# Redesigning a minibinder for lumazine synthase

The target was 6,7-dimethyl-8-ribityllumazine synthase from Methanococcus maripaludis, an enzyme of riboflavin biosynthesis. The site was a largely helical surface, with methionine and phenylalanine side chains set among charged residues.

Target sequence: MVNLGFVIAEFNRDLTFMMEKMAEEHAEFLGANVSHKIMVPGSFDMPLAIKTLLQKDDIDAIVTIGCVIEGDTEHDEIVVQNAARKIADLSLDFGKPVALGIAGPGMTRMQAEDRIDYGKNAVEAAVKMVKRLKEIQ

The starting design was a 79-residue minibinder that faced this site with its first and third helices.

Starting sequence: SNLKDLKLLGKYLLELANYDQAAEEGDEAAKEKAKEVEKKIEELAEKPFMRKFIEENREQLEIFYNTAREGFKRERARQ

Here is the predicted structure of the unmutated complex.
């Protein structure tokens, strides 16, 4: 059984709530267990929570869930890009998949309706990666 | 499937918030569109999984709707 940790952003919680519920339903469909969930303020705060969960022996992979709606500044893009780079480094450092379920940046709220399944897609990717890496170990 | 229905609920709540906010701002045609979306939500709620989900998560779904309305208000103010 694949054990997943969820790292979920409170920023745009209305959207990340729906993304989380779709991700949980898909994890159940795949027979994966969501053993840990951590809420973080925003995407910039994800790397520390991910590192903490990756240290646990019973975590096979991490699924990130975040949503960034277009704002007044360009900083949303920089924050998401920096978080993604740190997340990739953590995945390599610990040898465990960390799947990106972050919708945006640069989308309107109406565009978000097509992207609330990004968390579900990240669960799919995480479970696939755990299984495929086991085949080559 | 439950995943399809959850995605539809999210879609319909965003659409409802959009039309309700437009109607409050004077778009009379949006009132009829909001009624159509409400009916679709009621039809989703006839399914046992969706009925249970909506009842168990009522407060969060109201937050989803109200936050979406405020977001649409801000987006229109920028235009």
């Amino acid at each position: 059984m694949v054990n997943l940790g969820f790292v979920i952003a409170e920023f745009n919680r209305d959207l990340t709530f729906m993304m989380e519920k779709m991700a949980e339903e898909h994890a159940e469909f795949l027979g994966a267990n969501v053993s840990h969930k951590i809420m973080v303020p925003g995407s910039f705060d994800m790397p520390l929570a991910i590192k903490t969960l990756l240290q646990k022996d019973d975590i096979d992979a991490i699924v990130t869930i975040g949503c960034v709606i277009e704002g007044d500044t360009e900083h949303d893009e920089i924050v998401v890009q920096n978080a993604a780079r740190k997340i990739a480094d953590l995945s390599l450092d610990f040898g465990k998949p960390v799947a990106l379920g972050i919708a945006g940046p640069g989308m309107t709220r109406m565009q978000a309706e097509d992207r609330i399944d990004y968390g579900k897609n990240a669960v799919e990717a995480a479970v696939k990666m755990v299984k495929r890496l086991k085949e080559i170990q | 499937s439950n995943l399809k229905d959850l995605k539809l609920l999210g879609k319909y709540l965003l659409e409802l918030a959009n039309y309700d906010q437009a109607a409050e701002e004077g778009d009379e045609a949006a009132k009829e569109k909001a009624k159509e979306v409400e009916k679709k939500i009621e039809e989703l709620a006839e399914k046992p999984f969706m009925r249970k989900f909506i009842e168990e998560n009522r407060e969060q779904l109201e937050i989803f709707y109200n936050t979406a309305r405020e977001g649409f208000k801000r987006e229109r103010a920028r235009q």

All structures and binding outcomes here were computational predictions, and none was measured. In each trial, a script mutated the baseline, meaning the best design so far.

## Helix 3 and the target's Asp14

Under the first mutation, Thr67Ile, interaction with the target was predicted to be strongly favoured. Both side chains rested against the target's Asp14, but isoleucine is larger and has no hydroxyl, so it may have covered that surface better. Elsewhere, binder Leu6 and Leu61 picked up target Met18 and Phe17, respectively. Ile67 joined the baseline.

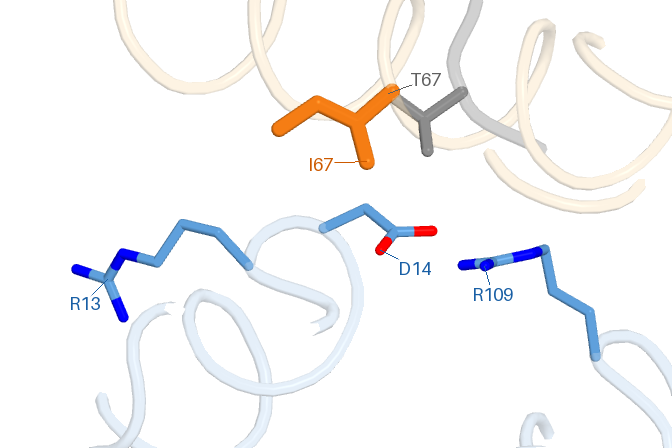
Thr67Ile, with the old side chain in gray, the new one in orange, and target Arg13, Asp14 and Arg109 in blue. These views use one predicted model apiece and draw its polar contacts as dashes; the text follows the consensus of the predictions, so the two can differ.

The Phe64Met mutant looked like an improvement in the model and was carried forward. Phenylalanine had touched target Asp14 and Met18, whereas methionine touched Asp14 and Phe17. A flexible nonpolar chain may have fitted between these residues more easily than a rigid ring.

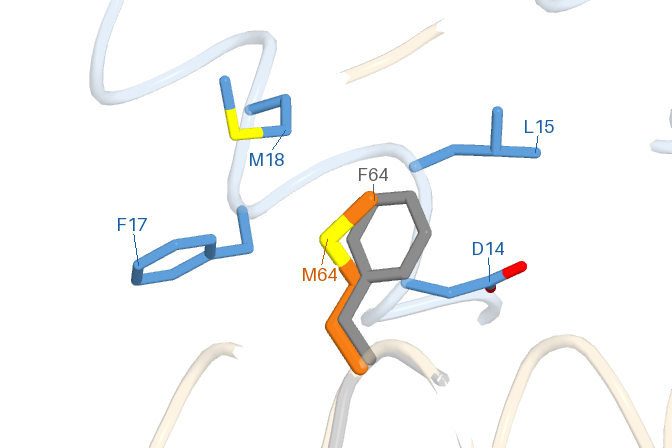
Phe64Met beside target Asp14, Leu15, Phe17 and Met18.

Introducing Ala68Asn with Phe72Gln gave a large decline in predicted binding. Binder Ala68 had rested on target Asp14, and its replacement hydrogen-bonded to target Arg109 and Glu113. However, the glutamine kept none of the ring's contact with target Arg109 and Met110, and the binder shifted position. The new polar bonds may have been a poor trade for lost packing, though neither mutation was tested alone.

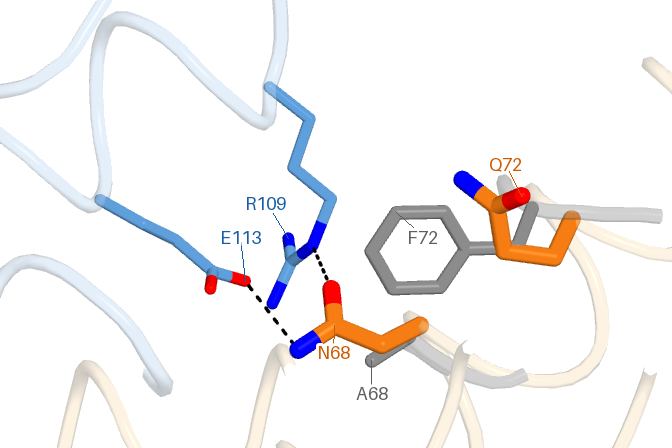
Ala68Asn and Phe72Gln near target Arg109 and Glu113, with the old binder overlaid on the new pose.

## Along helix 1

The predicted affinity of Leu3Tyr, set against the baseline, came out far behind. Leucine had nestled among target Met22, Glu25, His26 and Lys120. Tyrosine left Glu25 and His26 for target Asp117, and binder Lys7 lost its hydrogen bond to the backbone of target Asp114. The ring was perhaps too bulky for leucine's place.

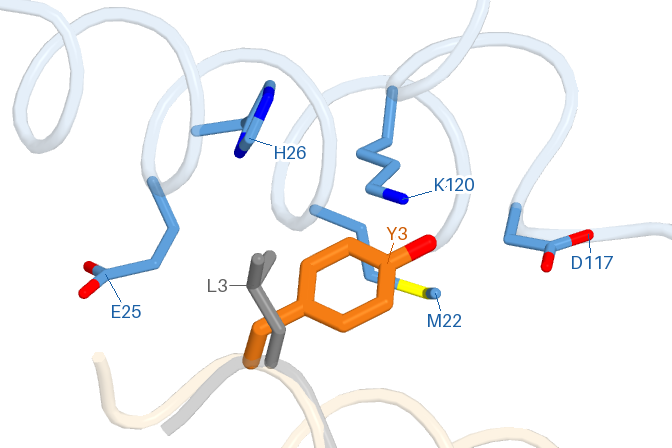
Leu3Tyr among target Met22, Glu25, His26, Asp117 and Lys120.

With Asn2Ser and Leu9Phe together, the modelled interaction was essentially unaffected, and the baseline stayed. Serine preserved asparagine's hydrogen bond to target Glu25, while phenylalanine took over leucine's contact with target Met18. Each apparently did much the same job as its predecessor.

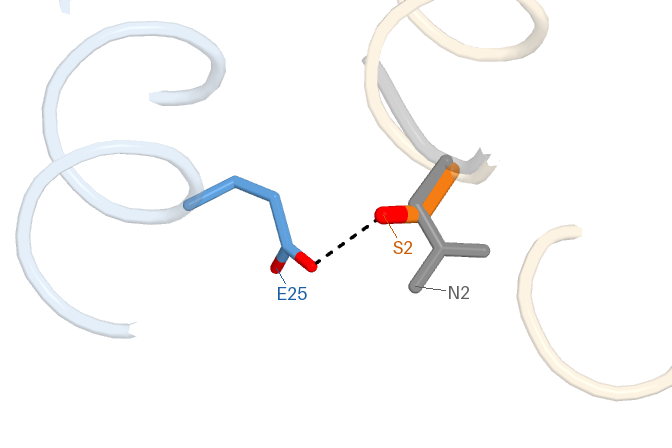
Asn2Ser next to target Glu25.

Leu14Arg looked like a big step backward in the prediction. Leucine had touched target Leu15 and Glu113. Arginine formed a salt bridge with Glu113, but gave up Leu15 and brought its positive charge near target Arg109. Repulsion and lost nonpolar contact plausibly outweighed the bridge.

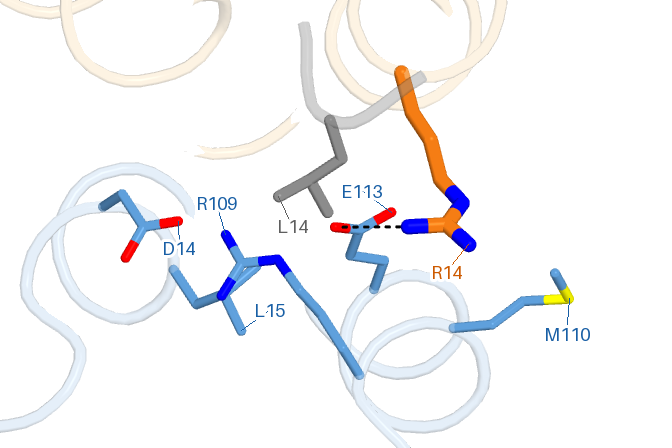
Leu14Arg with target Asp14, Leu15, Arg109, Met110 and Glu113.

Introducing Lys11His brought a decline in computed binding. Histidine hydrogen-bonded to target Glu113, but lysine's salt bridge to target Asp114 disappeared. A shorter, mostly neutral side chain probably suited this acidic patch less well.

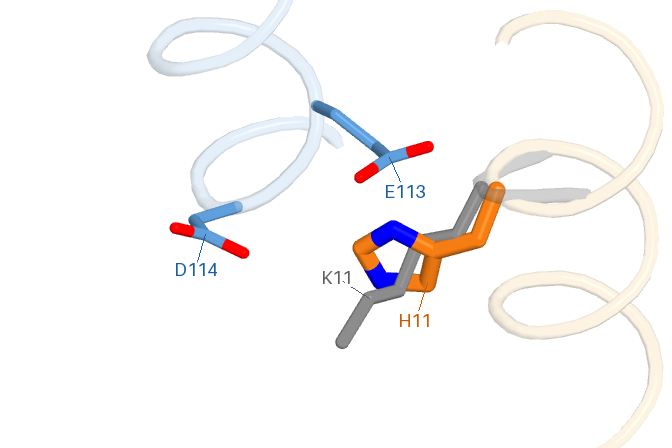
Lys11His facing target Glu113 and Asp114.

## The middle of helix 3

The predicted affinity of Ile67Phe came out behind the baseline. The ring met target Asp14 just as isoleucine had, so the contacts did not explain the drop.

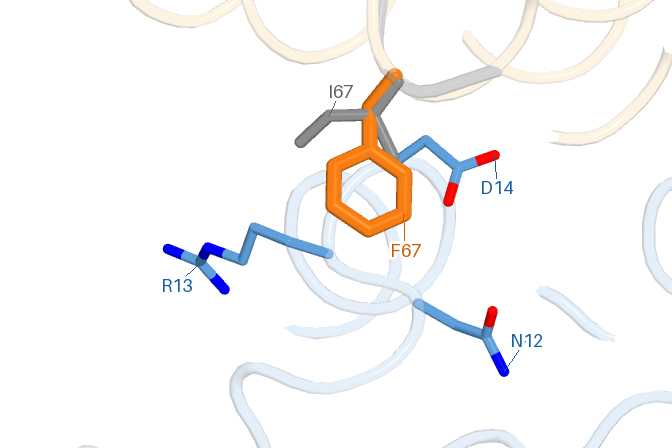
Ile67Phe beside target Asn12, Arg13 and Asp14.

Under Met64Ile and Phe72Tyr, the interaction was predicted to be about the same, and neither was kept. Isoleucine retained methionine's contacts with target Asp14 and Phe17. Tyrosine stayed against target Arg109, trading contact with target Met110 for a hydrogen bond to Glu113. These conservative swaps may each have been tolerated, or their effects may have cancelled.

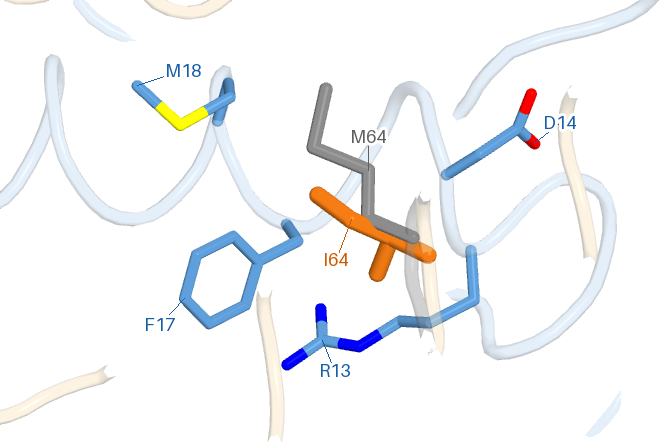
Met64Ile near target Arg13, Asp14, Phe17 and Met18.

## Helix 1, from the target's Glu25 to its Glu113

The mutant combining Leu3Asn and Asn18Arg looked like an improvement in the model, and both mutations entered the baseline. Binder Asn3 gave up leucine's contact with target His26 but hydrogen-bonded to target Glu25 and the Met22 backbone. At binder position 18, contact with target Met110 gave way to a salt bridge with Glu113, despite the nearby positive charge of target Arg109. Either mutation, or both, could have supplied the gain.

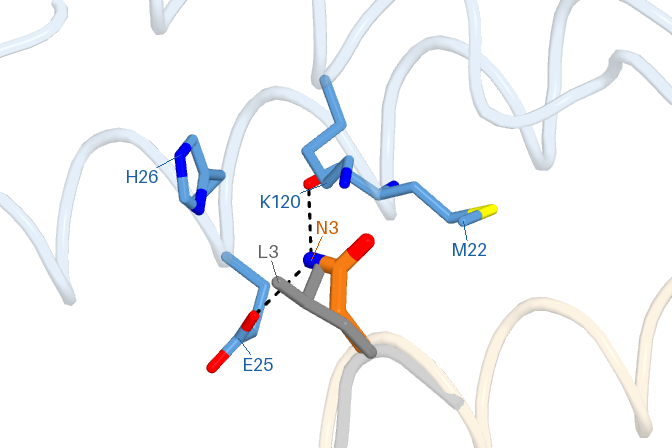
Leu3Asn among target Met22, Glu25, His26 and Lys120.

Introducing Gly10Ile and Arg18Met produced a steep decline in predicted binding. Glycine had only grazed target Met18 and Ile116, and isoleucine pressed against both. The binder's new methionine found no lasting partner, and the salt bridges from binder positions 18 and 11 vanished. Crowding, lost charge pairing or both could have been responsible.

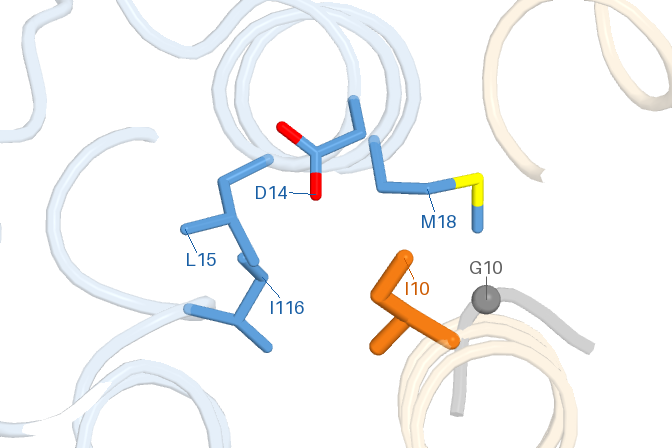
Gly10Ile facing target Asp14, Leu15, Met18 and Ile116.

The computed affinity of Lys7Leu fell behind the baseline. Leucine still touched target Met22 and Ile116, but could not reproduce lysine's salt bridge to target Asp117 or its hydrogen bond to the Asp114 backbone. Lysine seemed useful for both its hydrocarbon stem and its charged tip.

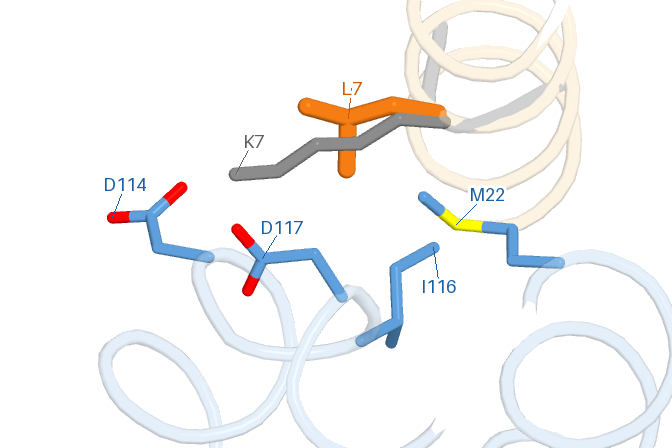
Lys7Leu with target Met22, Asp114, Ile116 and Asp117.

## Binder positions 64 and 67

Under Met64Arg, the modelled interaction was strongly disfavoured. Arginine lost methionine's contact with target Phe17, while hydrogen-bonding to the backbone of target Asp14 and pairing with target Glu113. Binder Arg18 lost its own bridge to Glu113, suggesting that the mutation had put a charge in a partly nonpolar spot only to displace an existing pair.

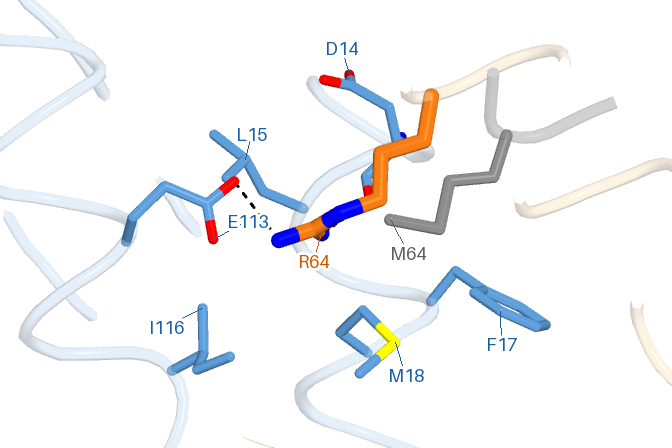
Met64Arg among target Asp14, Leu15, Phe17, Met18, Glu113 and Ile116.

Ile67Val looked like a large step backward in the prediction. One carbon smaller, valine kept target Asp14 but missed target Arg13, which isoleucine reached in this baseline. Binder Met64 and Ala68 also lost contacts, so the shorter chain may have loosened the surrounding fit.

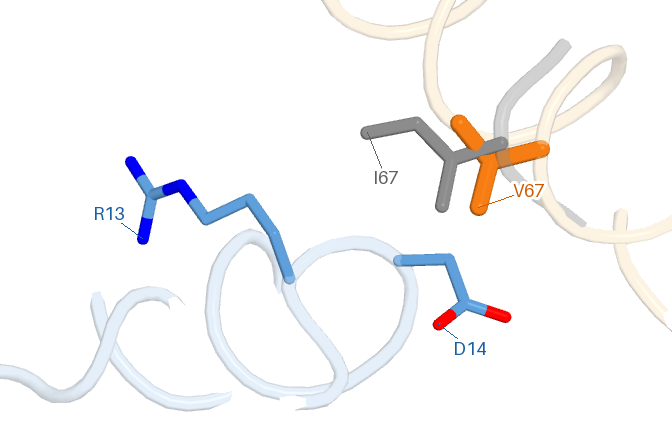
Ile67Val beside target Arg13 and Asp14.

## The start of helix 1

Introducing Asn3Glu lowered predicted binding. Glutamate gained a salt bridge to target Lys120 and a hydrogen bond to target His26, but lost asparagine's bonds to target Glu25 and the Met22 backbone. Placing a negative charge against Glu25 may have added to the cost.

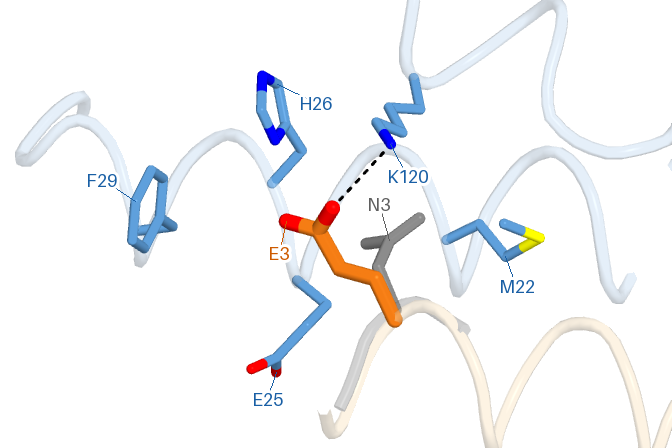
Asn3Glu near target Met22, Glu25, His26, Phe29 and Lys120.

The expected affinity of Asn2Arg came out about even with the baseline, which stayed in place. Like asparagine, arginine lay against target Glu25, and no salt bridge formed despite their opposite charges.

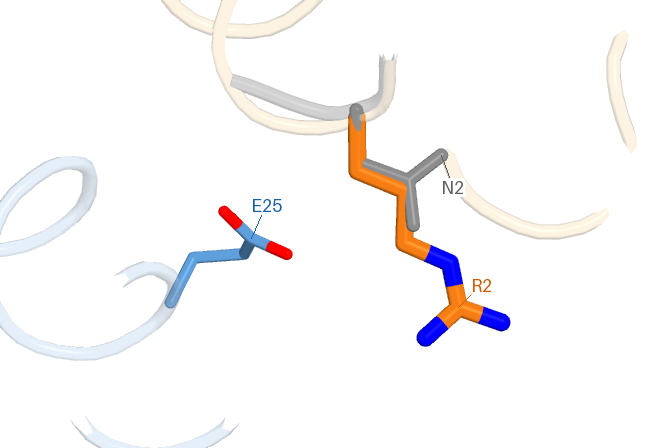
Asn2Arg next to target Glu25.

## Helix 3, from the target's Phe17 to its Arg13

Under Leu61Phe, interaction with the target was predicted to be disfavoured. The ring kept leucine's contact with target Phe17 and added target Met18, so the contacts alone did not account for the loss.

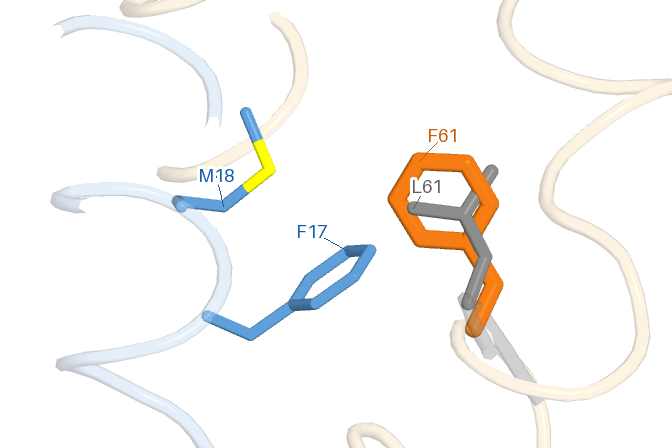
Leu61Phe facing target Phe17 and Met18.

Ile67Thr, which restored the starting residue, looked like a major step backward in the model. Threonine held on to target Asp14 but lost Arg13. It is close to valine in size, and their shared result suggested that reach mattered here, beyond simply being nonpolar.

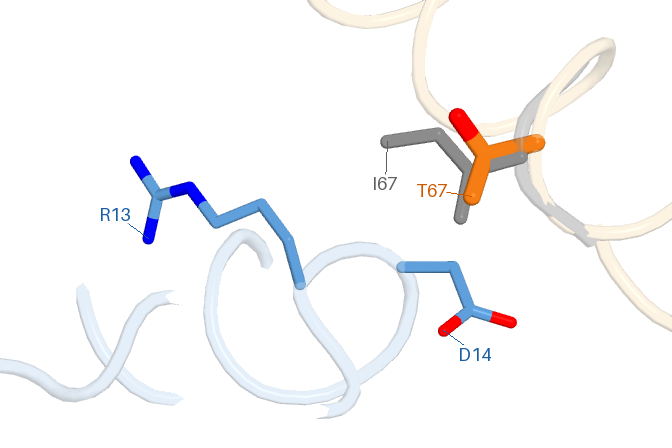
Ile67Thr beside target Arg13 and Asp14.

## The whole interface

The best design carried Leu3Asn, Asn18Arg, Phe64Met and Thr67Ile. It was predicted to bind far better than the starting design, and its interface was modelled with confidence.

Final sequence: SNNKDLKLLGKYLLELARYDQAAEEGDEAAKEKAKEVEKKIEELAEKPFMRKFIEENREQLEIMYNIAREGFKRERARQ

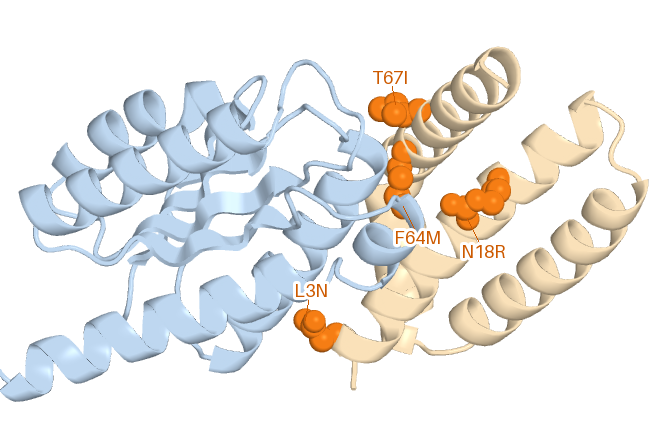
The final complex, with the target in pale blue, the binder in pale orange and the mutated side chains as orange spheres.

On helix 3, the predictions favoured medium-sized nonpolar side chains against target Arg13, Asp14, Phe17 and Met18. The clearest preference was for isoleucine at binder position 67, where valine and threonine fared far worse and phenylalanine also fell short. Methionine suited position 64, and leucine beat phenylalanine at 61.

On helix 1, they favoured binder Lys7 and Lys11 paired with target Asp117 and Asp114, and leucine over arginine at binder position 14. Binder Asn3 and Arg18 helped as a pair, offering hydrogen bonds around target Glu25 and a salt bridge to target Glu113. Binder position 2 appeared tolerant.

The predictions argued against tyrosine or glutamate at binder position 3 and arginine at 14 or 64. Adding bulk at 10 and removing the ring at 72 also deserved caution, though each was tried only alongside another mutation. On this surface, a new salt bridge was often a poor bargain when it came at the cost of existing contacts.